Minibinder design against the sialate O-acetylesterase of Alistipes sp. AF48-12

Target sequence: MHDVYGFKDIVRSSPLLDGVEYRDGAAVLTFRETADGLSSGDGKPLSGFSVAGEDRRFHPATATVNPDGVGVTVRSEAVPSPVAVRYGWANFTREANLVNSAGLPAAPFRTDEWPLPTDDDL

Starting binder: HPPPPVSEEEMEALRNQARYLRRVLKRRVRGMSPSEARRLMRAEAEDFIEMARRQGFPGLSERQVREIIDIIVQ

All structures and effects on binding described here are computed predictions, not measurements.

1. Q55D changes a binder loop residue that rests against the target's Leu16 and Phe109 and hydrogen-bonds to the backbone of Leu17. The swap is computed to be unfavorable, and the starting design remains the current lead. The variant has no reliable placement on the target. Aspartate is shorter, charged and unable to donate a side-chain hydrogen bond, which probably suits this partly hydrophobic spot poorly.

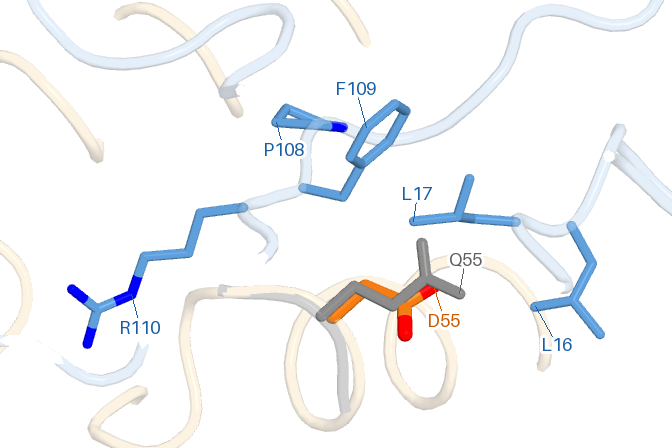
Q55D laid onto the earlier design's pose near target Leu16, Leu17 and Phe109, with the old side chain gray, the new one orange and target residues blue. These views use one predicted model apiece and draw its polar contacts as dashes; the discussion ignores those that don't recur across predictions.

2. F48N replaces a ring in the binder's second helix that lies against target Ala107. The variant scores below the current lead and is dropped. Its position on the target is uncertain, perhaps because a small polar amide cannot supply the ring's hydrophobic surface.

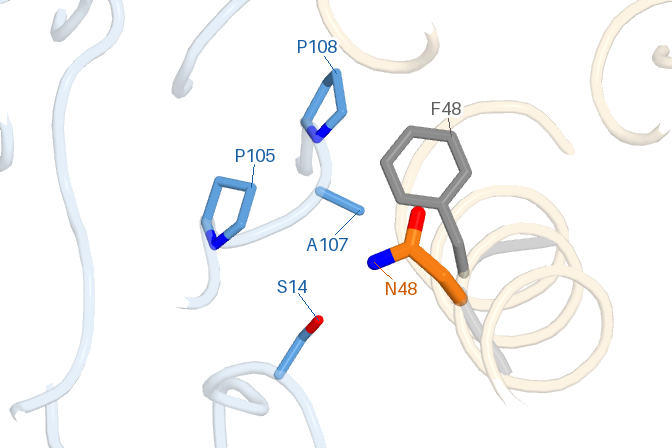
F48N laid onto the earlier design's pose, beside target Pro105, Ala107 and Pro108.

3. A52V and F57W are made together. Binder Ala52, in the second helix, grazes target Ala107, while Phe57, in a loop, contacts target Trp89 and Pro108. The pair is predicted to diminish binding and is set aside. No dependable binding mode emerges. Both swaps add bulk, so crowding by either is plausible.

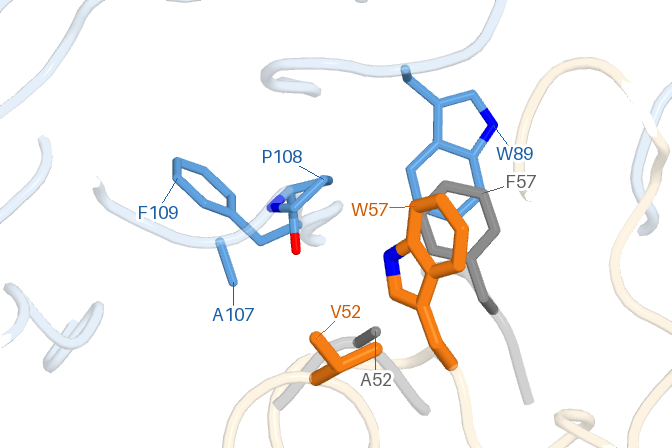
A52V and F57W with target Trp89, Ala107, Pro108 and Phe109.

4. L21Y and L25E alter the binder's first helix, where Leu21 meets target Pro105 and Leu25 brushes target Leu104. This round is predicted to destabilize the complex, so both leucines stay. The variant cannot be placed with confidence. A hydroxyl-bearing ring and a carboxylate may be poor partners for this nonpolar patch, though their effects are not separated.

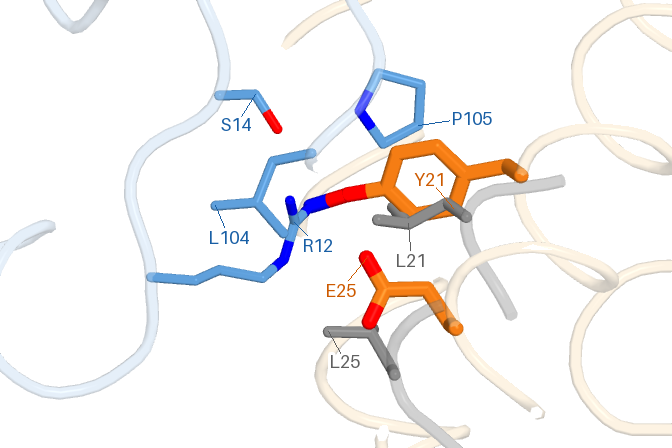
L21Y and L25E near target Leu104 and Pro105.

5. L14F and E44Q change one residue in each of the binder's first two helices: Leu14 touches target Pro108, and Glu44 touches target Val11. The pair is predicted to boost binding and becomes the current lead. Phe14 keeps the Pro108 contact, while Gln44 stays against Val11 and adds a hydrogen bond to the backbone of target Arg12. Aromatic rings often stack well on proline, and an amide can donate a hydrogen bond where a carboxylate cannot, so either swap could be responsible.

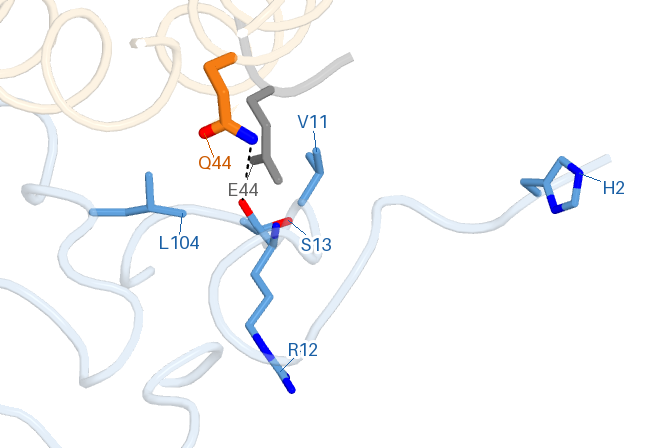
E44Q beside target Val11, Arg12 and Ser13.

6. P4L and F48W pair a swap in the binder's N-terminal loop, where Pro4 has no consistent target contact, with one at the ring touching target Ala107. The variant scores about level with the current lead and is not adopted. Leu4 just reaches target Leu116. Trp48 keeps Ala107, adds target Pro108 and hydrogen-bonds to the backbone of Pro105, but neighboring binder Asp47 loses its hydrogen bonds to target Ser13 and Ser14. The gains and losses may cancel.

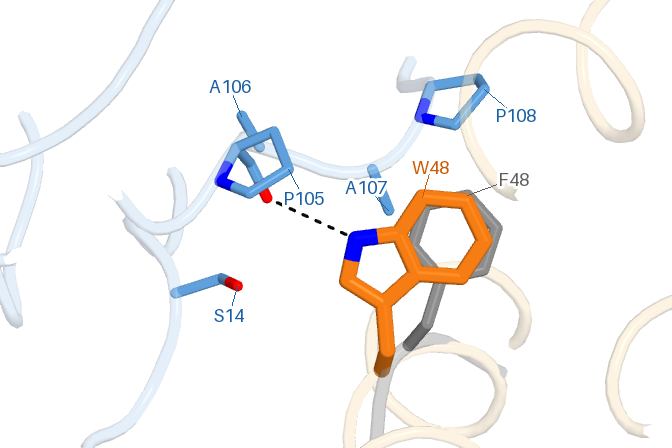
F48W with target Ser14, Pro105, Ala107 and Pro108.

7. E10D and E12Y both fall in the binder's first helix. Glu10 lies against target Trp89, and Glu12 makes only glancing contact with target Ala90. The combination is computed to be unfavorable and is discarded. With no trustworthy pose, the cause is unclear, although aspartate has less reach than glutamate and is less suited to a helix.

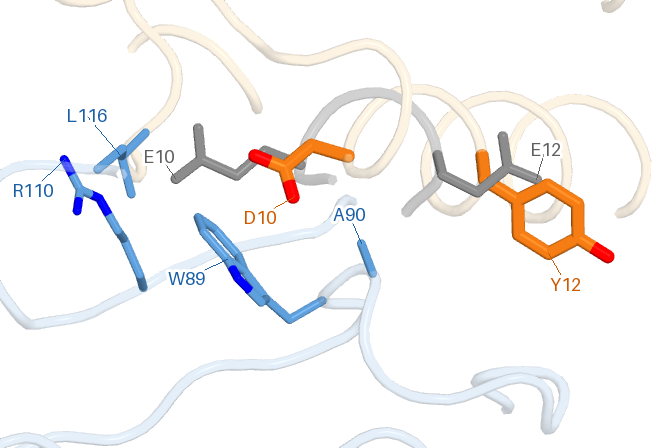
E10D and E12Y near target Trp89, Ala90 and Arg110.

8. A13L and L40V enlarge a first-helix binder residue touching target Pro108 and shorten a second-helix residue that skims target Val11. The variant scores far above the current lead and replaces it. Leu13 spans target Gly88, Trp89 and Pro108, whereas Val40 makes no lasting target contact. Binder Gln55 also gains hydrogen bonds to the backbone of target Pro108 and Arg110. Leucine filling a hydrophobic space is the likeliest explanation, but neither swap is tested alone.

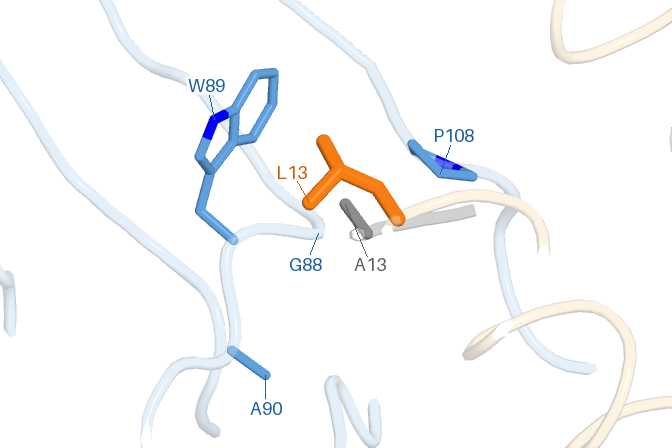
A13L with target Gly88, Trp89 and Pro108.

9. P4L is made by itself, at the binder loop position where proline still has no regular partner on the target. It is predicted to stabilize the complex and is carried into the current lead. Leu4 now lies against target Glu113 and Pro115. Its longer nonpolar side chain probably extends the interface onto the target's C-terminal loop.

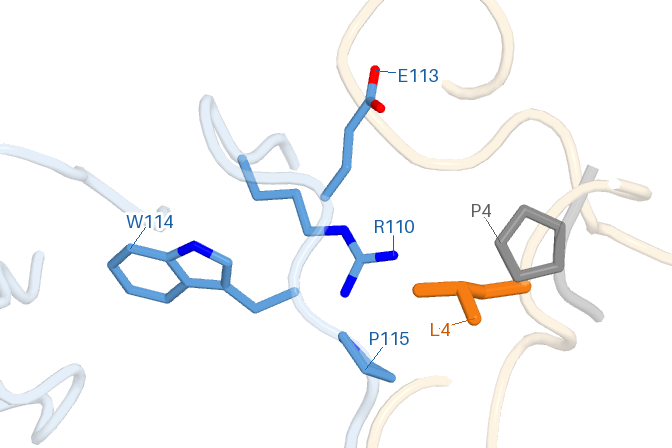
P4L near target Glu113, Trp114 and Pro115.

10. Q55N shortens the binder's loop glutamine. In the current lead it contacts target Leu16, Leu17 and Phe109, hydrogen-bonds to the backbone of Leu17, Ala107 and Pro108, and pairs its own backbone with that of Arg110. The swap is predicted to diminish binding sharply and is rejected. Asn55 retains only the backbone pairing. Since the amide is preserved, reach appears to be the problem, which also fits the equally short aspartate of round 1.

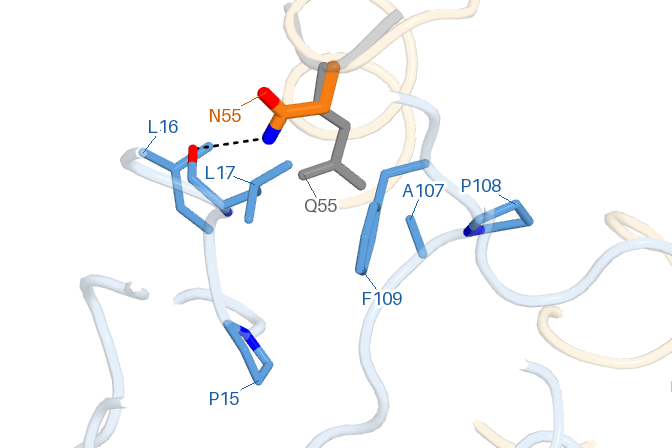
Q55N with target Leu16, Leu17, Ala107, Pro108 and Phe109.

11. Y20V and F48W change binder Tyr20, which contacts target Pro105 from the first helix, and Phe48, which contacts target Ala107. The result scores far below the current lead and is not kept. Val20 still touches Pro105, and Trp48 holds Ala107 while bonding to the Pro105 backbone. However, binder Asp47 lets go of target Ser13, and binder Glu10 loses a salt bridge with target Arg110. Valine's smaller surface and weaker helix preference may add to any disturbance from tryptophan.

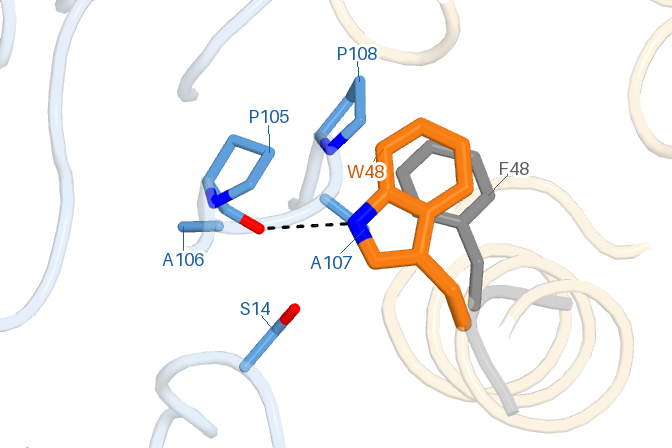
F48W, one of the round's two swaps, beside target Pro105, Ala106 and Ala107.

12. R28K and F48W replace the binder's first-helix arginine, which hydrogen-bonds to the backbone of target Ala102, and the ring against target Ala107. Together they are computed to be strongly unfavorable, leaving the current lead in place. Lys28 preserves the bond and touches target Leu104, Trp48 makes the same contacts as in round 6, and binder Met51 gains target Ser13 and Ser14. Lost are the links from binder Glu10 to target Arg110, Asp47 to Ser14, and Arg54 to Leu16. These indirect losses may matter, but the local contacts do not explain so large a drop.

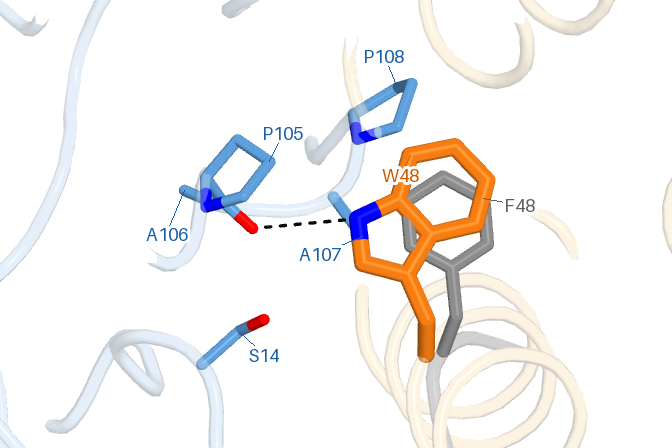
F48W with target Ser14 and the stretch from Pro105 to Pro108.

13. N16R and F48W combine a swap at binder Asn16, a first-helix residue with no persistent target contact, with the same change beside target Ala107. The pair is predicted to destabilize the complex and is dropped. Arg16 only brushes target Ala90. Trp48 bonds to the backbone of target Pro105 and covers Ala106 through Pro108, yet binder Asp47 loses its packing against target Ser13 and its bond to Ser14, and binder Arg54 leaves target Leu16. Asp47 gives up contacts in each Trp48 variant, suggesting that the larger ring unsettles its neighbor.

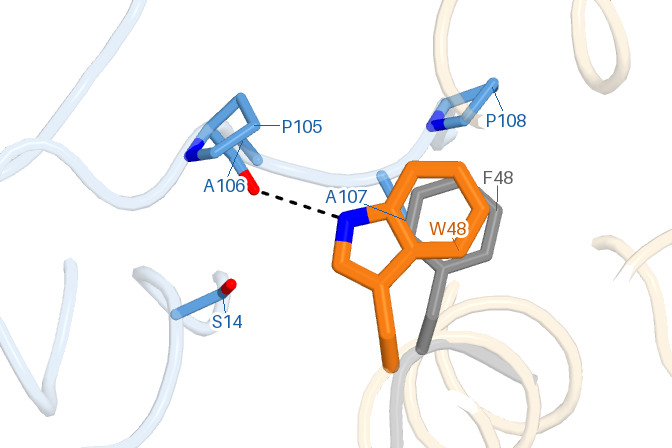
F48W near target Ser14, Ala106, Ala107 and Pro108.

14. N16R and D47Q change the binder's uninvolved Asn16 and its second-helix Asp47, which hydrogen-bonds to target Ser13 and the backbone of Ser14. Predicted binding is greatly diminished, and neither swap is retained. Arg16 again grazes target Ala90. Gln47 touches Ser13 without forming those bonds, and binder Arg54 and Gln55 both leave target Leu16. A short carboxylate probably fits this serine loop better than a longer neutral amide, although Arg16 may share the cost.

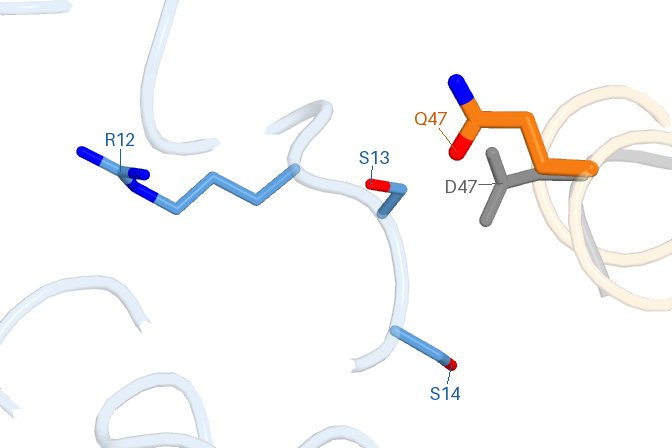
D47Q with target Arg12, Ser13 and Ser14.

15. E10W and Y20W place tryptophans in the binder's first helix. Glu10 contacts target Trp89 and Leu116 and forms the salt bridge with Arg110, while Tyr20 contacts target Pro105. The variant scores far below the current lead, which is unchanged. Trp10 meets target Arg86, Gly88, Trp89 and Pro108 but cannot form the salt bridge, and Trp20 spreads from Pro105 to target Gly41, Asn97 and Val99. Meanwhile binder Leu13 loses target Pro108, Gln17 its backbone bond to Ala96, and Asp47 its bond to Ser14. The added bulk seems to displace better-fitting interactions.

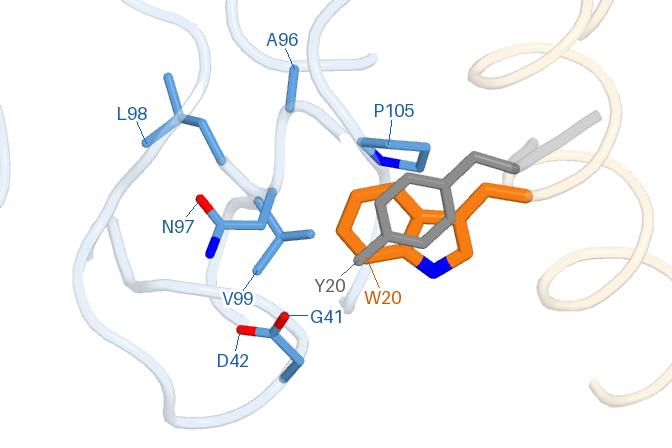
Y20W among target Gly41, Asn97, Val99 and Pro105.

16. Q44M and F48I alter the binder's second helix, where Gln44 hydrogen-bonds to the backbone of target Arg12 and Phe48 contacts target Ala107. The pair is computed to be highly unfavorable and is not adopted. The binder shifts on the target: Met44 meets target Phe7, and Ile48 makes only faint contact with Pro105 and Ala107. Some new contacts form, but binder Glu10 loses its salt bridge and Leu13 leaves target Gly88 and Trp89. Removing both the amide and the flat ring may deprive this helix of the features that position it.

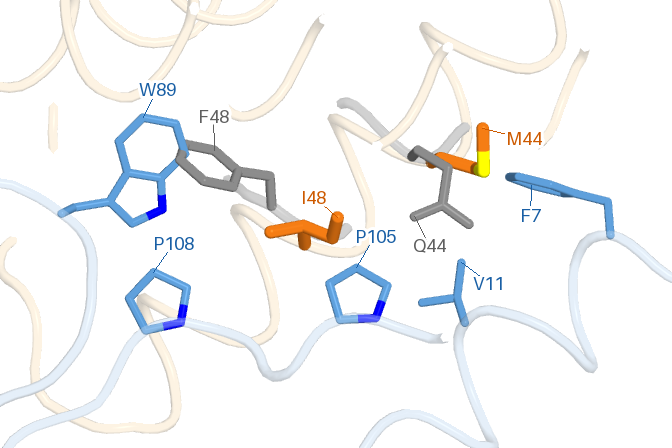
Q44M and F48I, with the old binder laid onto the new pose, alongside target Phe7, Val11 and Pro105.

The best design overall comes from round 9. It carries P4L, A13L, L14F, L40V and E44Q, and scores far above the starting binder with a confidently predicted interface.

Final binder: HPPLPVSEEEMELFRNQARYLRRVLKRRVRGMSPSEARRVMRAQAEDFIEMARRQGFPGLSERQVREIIDIIVQ

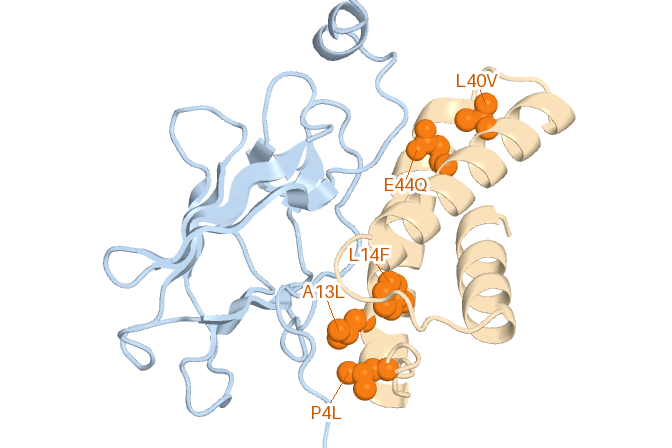
The whole final complex, with the target pale blue, the binder pale orange and side chains that differ from the start shown as orange spheres.

The predictions favor a binder that covers the target's Trp89 and its Pro105 to Phe109 loop with well-sized nonpolar side chains. Binder Leu13, Phe14 and Phe57 surround target Pro108, Tyr20 and Leu21 meet Pro105, and Phe48 sits on Ala107. Binder Met51 covers target Leu16, and Leu4 extends the interface to Pro115.

Around that core, the predictions favor polar groups of the right length. Binder position 55 calls for glutamine to reach the target backbone, 47 for aspartate at Ser13 and Ser14, 44 for an amide at Arg12, and 10 for glutamate opposite Arg110. Binder Gln17 and Arg28 add further bonds to the target backbone, though Gln17 is never varied.

The clearest things to avoid are a shorter side chain at 55 and a small polar one at 48, both tested alone. Evidence from paired swaps also argues against polar groups at 21 and 25 and against tryptophan at 10, 20, 48 or 57. Extra contacts from a larger ring bring no predicted gain in these designs when existing hydrogen bonds or the salt bridge are lost.